# Fitting a nanobody to a hydrophobic patch on a glycosyl transferase

A surface rich in leucine, with aromatic rings and arginines close by, poses a mixed chemical problem: a binder has to cover greasy side chains while accommodating charged ones. The target here, a glycosyl transferase from Pseudomonadota, presents such a surface on helices and loops.

Target sequence: MNAKPINVVCIKWGEKYPAYYVNRLYRGVTRFLDRPFAFHCFTDRGEGIDDGVVLHDLPREDFEADLLAAMQRRGRKGAWRKVSLFRPGLAGMEGQMLGFDLDVVITGDLAPIVDTAPEKVAMRREWRYAWKGQPGGHGSVFVFDPAKHPYLYEDFARDPAGAVAANKGSEQYYTSMSAYRRGELVYLPGDMVSSFKYDAARLFPLNHLLPPRLPGNCRVMCFHGRPKMEEAVEGFRAGPLDSTLAADWLRRYWVEA

Starting nanobody sequence: EVQLVESGGGLVQPGGSLTLSCAASGFTFRILDMAWYRQAPGKKRELVAGIDRDGTTAYMDSVKGRFTISRDNAKNSVYLQMNSLRAEDTAVYYCAASVIRRLRMLSYWGQGTLVTVSS

Every structure and outcome below reflects a computed picture of the interface rather than a laboratory measurement. Residues are numbered sequentially along each chain, without an antibody numbering scheme.

The starting binder meets the target with all three binding loops (CDR1, CDR2 and CDR3) and part of its framework, mostly along target residues R202 to R213. Each variant makes one change to the parent, meaning the best design so far, and is compared with it.

## CDR2 beside the target's leucines

Problem: True or false: with I51W, the binder is predicted to bind less well than the parent.

Solution: True, it is predicted to bind less well. Binder I51 in CDR2 only grazes target L206, and with tryptophan there the complex cannot be modelled reliably. Since there is little direct contact to lose, the large ring may instead disturb the nanobody's own packing.

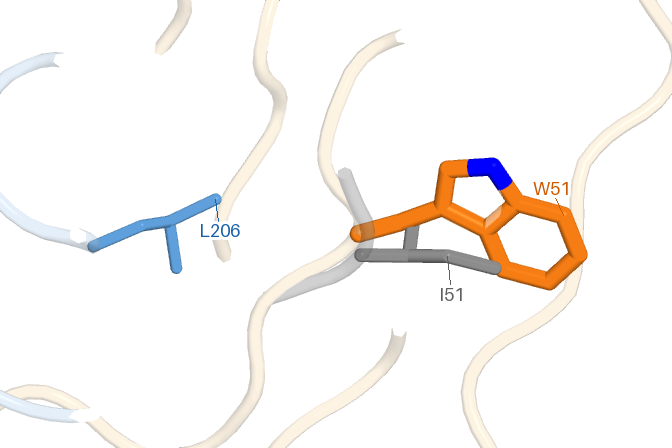
I51W is shown near target L206, with the old side chain in gray, the new one in orange and the target in blue. In every panel, a dashed line is a polar contact in that particular model; the discussion ignores those that don't recur across predictions.

Problem: Is the G50Y variant expected to bind the target less well than the parent?

Solution: Yes, weaker binding is predicted. Binder G50, also in CDR2, lies just within reach of target L206. The tyrosine variant has no dependable placement on the target, perhaps because a ring does not fit where glycine has only a hydrogen.

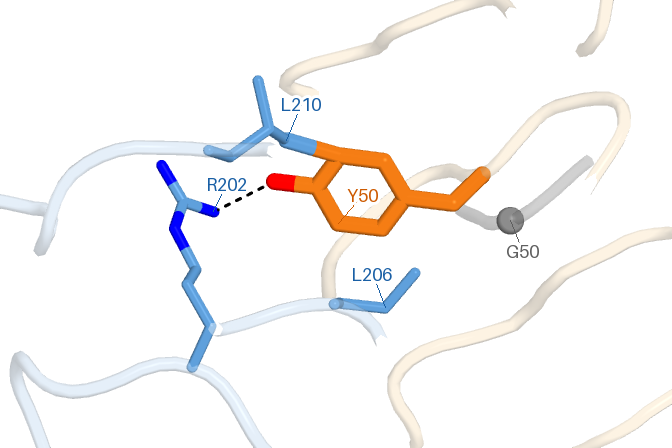
G50Y is shown with target R202, L206 and L210.

Problem: Classify the A58G variant's predicted effect as affinity-enhancing, affinity-reducing or neutral.

Solution: It is predicted to be affinity-enhancing, and A58G is carried forward. In CDR2, A58 rests against target L209 and L210, whereas glycine only brushes them. Elsewhere, binder Y37 gains contact with target P205, and binder D33 loses contact with target L203. Removing the methyl group may let the nanobody settle differently against the patch.

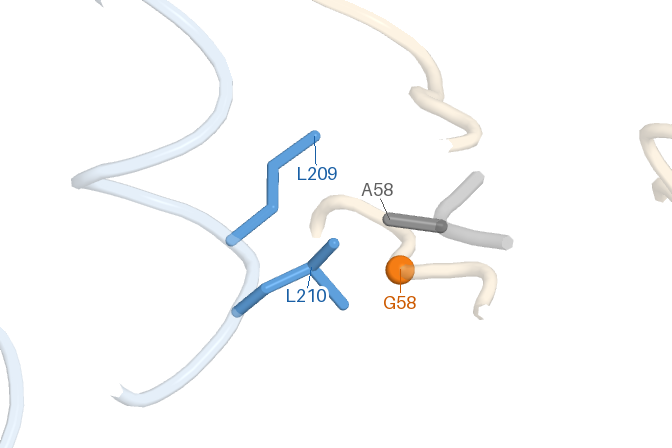
A58G is shown beside target L209 and L210.

## CDR3 and the flank of CDR2

Problem: Does M105K make the modelled binder–target association less stable?

Solution: Yes, the modelled association becomes less stable. M105 in CDR3 lies against target F204, while the lysine variant yields no trustworthy complex. Both side chains are long and flexible, but lysine ends in a charge that is probably costly to shield from water here.

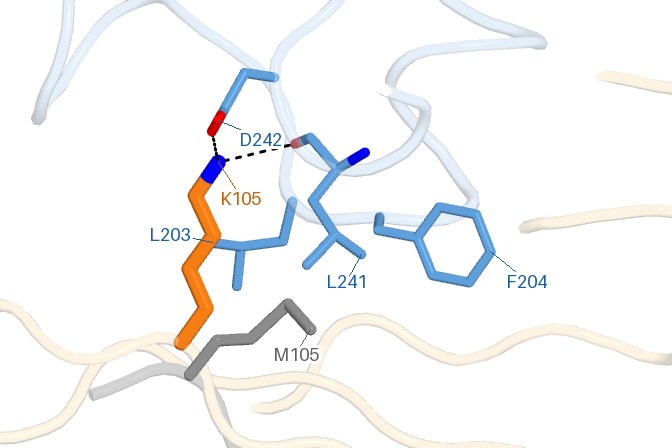
M105K is shown with target L203, F204, L241 and D242.

Problem: What does Y59V do to predicted affinity for the target?

Solution: It leaves predicted affinity about the same, and the parent stays. At this CDR2 position, tyrosine and valine both make only marginal contact with target L209, so the aromatic ring appears to add little.

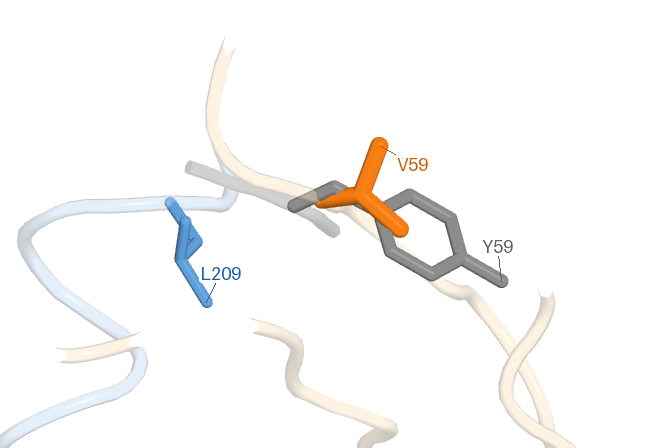
Y59V is shown next to target L209.

Problem: True or false: with Y59H, the binder is no longer expected to bind as well as the parent.

Solution: False; it is expected to bind about as well. Histidine skims target L209 just as tyrosine does. A smaller, more polar ring seems acceptable at this fringe of the interface, but it offers no gain, and Y59 remains.

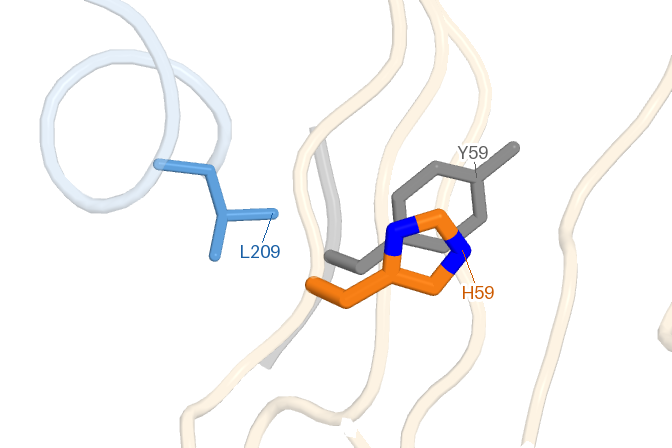
Y59H is shown next to target L209.

## The bases of the three loops

Problem: Is weaker binding expected from the M34D variant than from the parent?

Solution: Yes, much weaker binding is predicted. M34 in CDR1 hardly reaches target L206, and the aspartate variant cannot be placed with confidence. This position usually points into a nanobody's core, so a buried charge may unsettle the structure that supports the loop.

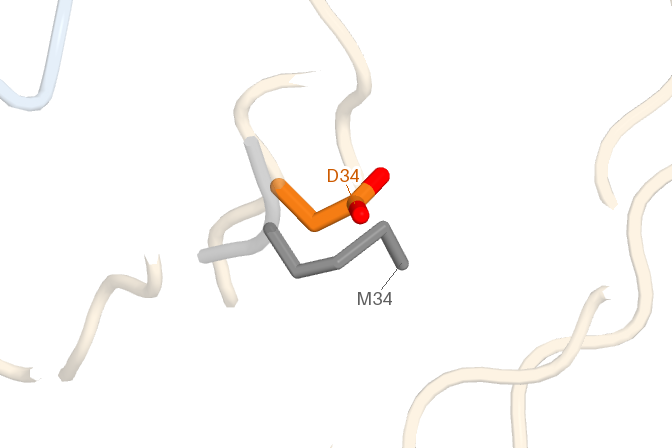
M34D is shown with no target residue close enough to be drawn.

Problem: Is the S98V variant predicted to be affinity-enhancing, affinity-reducing or neutral?

Solution: The prediction is neutral, so serine stays. S98 in CDR3 sits against target L203 and forms a hydrogen bond to the backbone of target F204. Valine keeps the leucine contact but lacks the hydrogen bond, a loss that its extra nonpolar surface may offset.

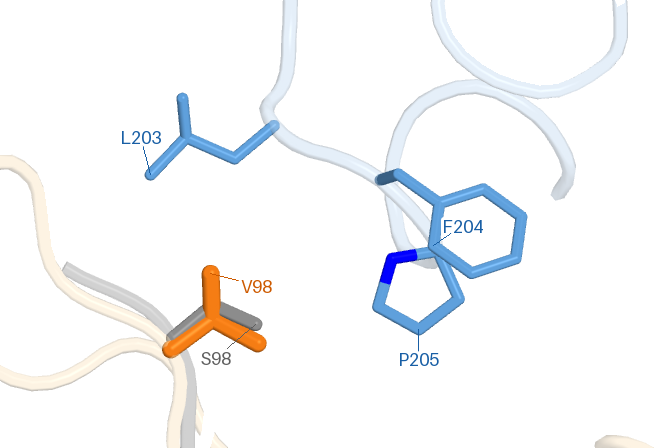
S98V is shown with target L203, F204 and P205.

Problem: Does Y59A make the computed association less stable?

Solution: No, computed stability is about the same, and the parent is retained. Alanine, like tyrosine, only brushes target L209. Together with valine and histidine, it suggests that side-chain size matters little at binder position 59.

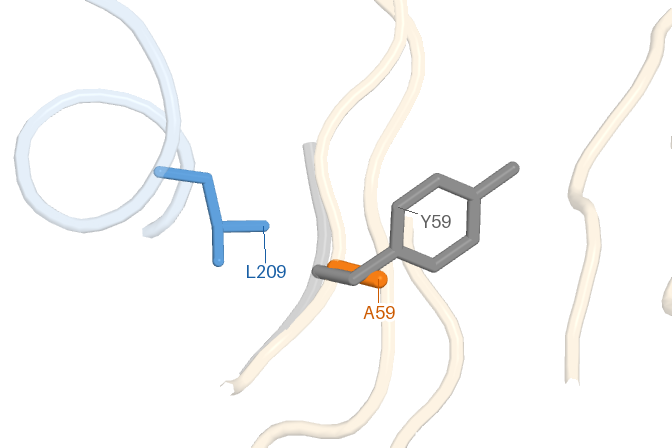
Y59A is shown beside target L209.

Problem: What does G50F do to predicted affinity?

Solution: It lowers predicted affinity sharply. In this parent, G50 lightly touches target L206 and L209, and with phenylalanine no reliable binding arrangement emerges. A hydrophobic ring ordinarily suits leucines, so lack of room is a likelier explanation than mismatched chemistry.

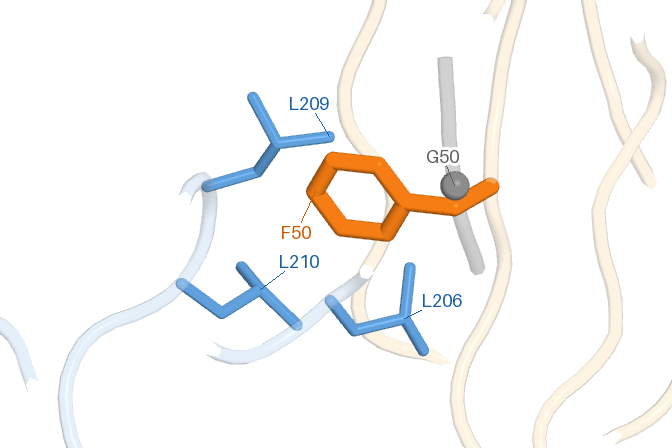
G50F is shown with target L206, L209 and L210.

Problem: True or false: with G50N, predicted binding falls short of the parent's.

Solution: True, predicted binding is far weaker. Glycine's faint contacts with target L206 and L209 give way to an uncertain complex. Asparagine is polar and much smaller than the aromatic residues, which suggests that even moderate bulk is hard to accommodate.

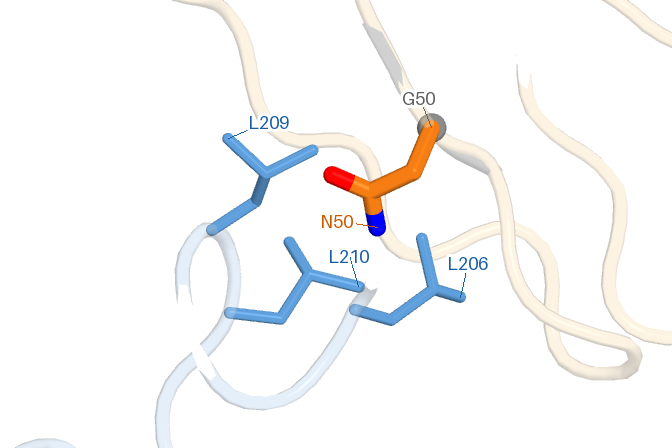
G50N, laid onto the parent's pose, is shown with target L206, L209 and L210.

Problem: Is the S98A variant expected to bind less well than the parent?

Solution: Yes, weaker binding is predicted. Serine contacts target L203 and bonds to the backbone of target F204, while the alanine variant has no convincing fit. Valine is tolerated without that bond, so its loss alone is an incomplete explanation. Alanine may fall short because it offers neither serine's hydroxyl nor valine's larger nonpolar surface.

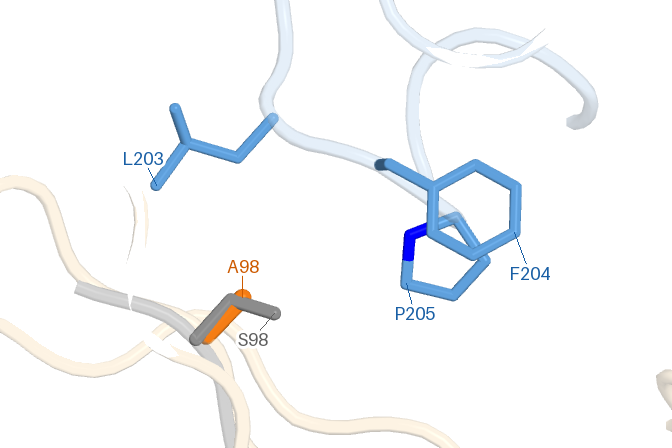
S98A is shown with target L203, F204 and P205.

## CDR1 and CDR2 along target L203 to L210

Problem: Classify the T57A variant's predicted effect as affinity-enhancing, affinity-reducing or neutral.

Solution: It is predicted to be affinity-enhancing, and the parent becomes T57A/A58G. Threonine and alanine at this CDR2 position both just graze target L210, while binder L103 loses its contact with target R128. These contacts do not explain the improvement.

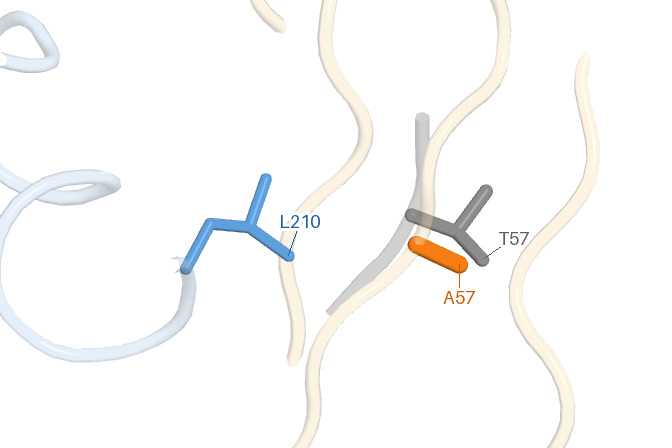
T57A is shown near target L210.

Problem: Does D33R make the modelled association less stable?

Solution: No, the modelled association becomes far more stable, and D33R joins the parent. In CDR1, D33 leans on target L206, whereas arginine lies against both L203 and L206. Binder D52 also gains contact with target L206. Arginine's long hydrocarbon stem can plausibly cover the leucines while its charged tip stays in water, whereas aspartate holds its charge close to the greasy surface. No salt bridge from R33 to the target appears.

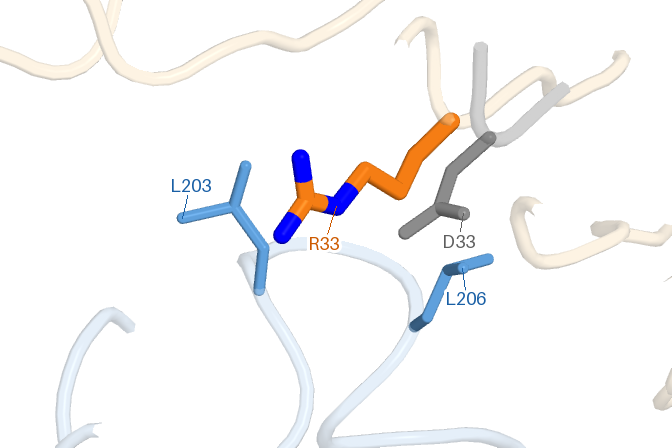
D33R is shown with target L203 and L206.

Problem: What does G50E do to expected affinity for the target?

Solution: It lowers expected affinity greatly. Binder G50 still skims target L206 and L209, and the glutamate variant cannot be positioned reliably. Crowding is again plausible, perhaps compounded by a charge among leucines.

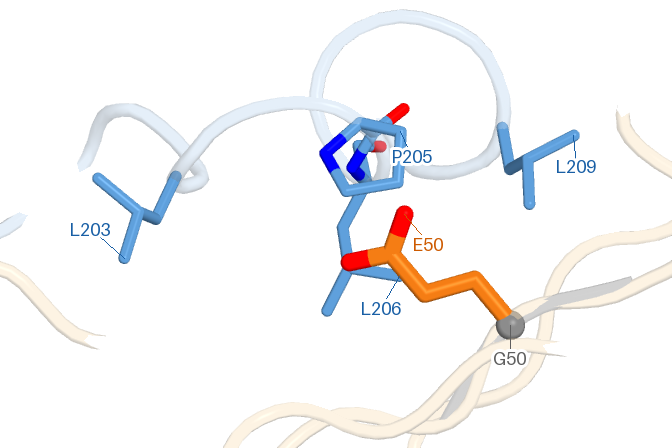
G50E, laid onto the parent's pose, is shown with target L203, P205, L206 and L209.

Problem: True or false: with R33G, the binder is predicted to bind less well than the parent.

Solution: True, it is predicted to bind far less well, so arginine stays. R33 covers target L203 and L206, but glycine scarcely reaches L206. Binder M60 also loses contact with target L209, as does binder M105 with target L203. Binder D54 gains a salt bridge to target R202 and binder L103 regains target R128, yet these apparently cannot make up for the lost leucine packing.

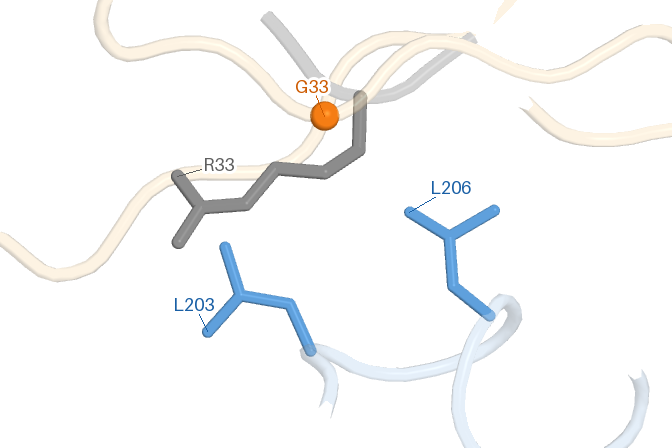
R33G is shown with target L203 and L206.

Problem: Is the G50K variant expected to bind less well than the parent?

Solution: Yes, much weaker binding is predicted. Glycine lightly meets target L206 and L209, whereas lysine leaves the binding arrangement unresolved. Aromatic, neutral polar, acidic and basic replacements all fare worse, which points to limited space as their shared difficulty.

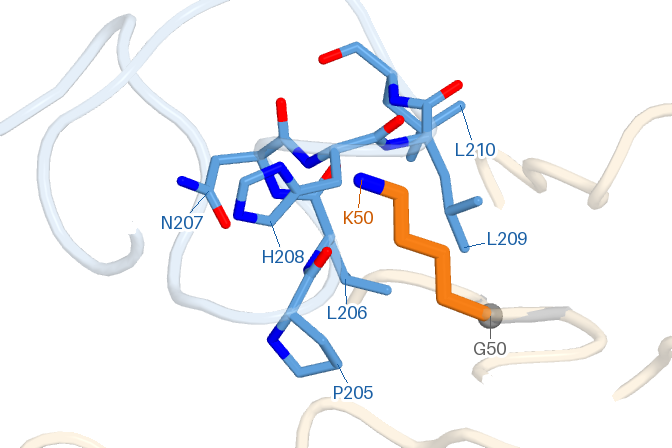
G50K, laid onto the parent's pose, is shown with target residues P205 through L210.

## The whole interface

The best design overall is D33R/T57A/A58G. It is predicted to bind far better than the starting nanobody, and its interface is modelled with confidence.

Final nanobody sequence: EVQLVESGGGLVQPGGSLTLSCAASGFTFRILRMAWYRQAPGKKRELVAGIDRDGTAGYMDSVKGRFTISRDNAKNSVYLQMNSLRAEDTAVYYCAASVIRRLRMLSYWGQGTLVTVSS

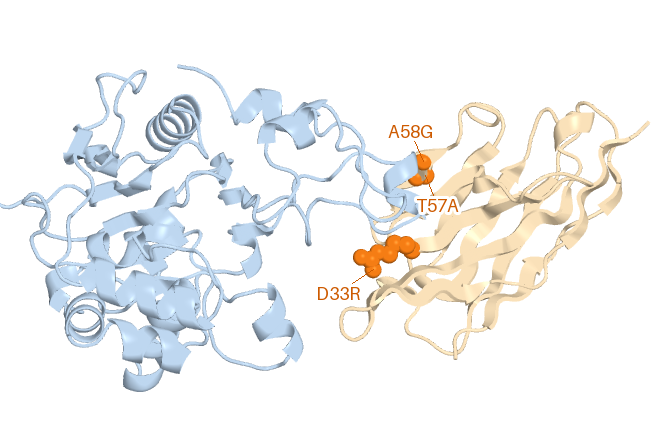
The final complex is shown with the target in pale blue, the binder in pale orange and the D33R/T57A/A58G changes as orange spheres.

The predictions favor a binder that closely covers the target's hydrophobic stretch from L203 to L210. Binder R33 spans L203 and L206, while S98, I100 and M105 gather around L203, with M105 also meeting F204. Framework residues Y37 and L47 cover target P205, and L47 and M60 cover target L209. Binder T56 meets target L210, binder L103 meets target W131, and binder D52 forms a salt bridge with target R202 while touching L206. Of these binder positions, only 33, 98 and 105 are probed by variants.

Among the side chains tried, the predictions favor long-stemmed arginine at binder position 33, methionine at 105, and either hydrogen-bonding serine or nonpolar valine at 98. In CDR2 they favor small residues at three places: glycine at 50 and 58, and alanine at 57. Position 59 tolerates every replacement tried. They argue against adding a side chain at 50, placing tryptophan at 51, trimming 33 to glycine or 98 to alanine, and putting a charge in place of the methionine at 34 or 105.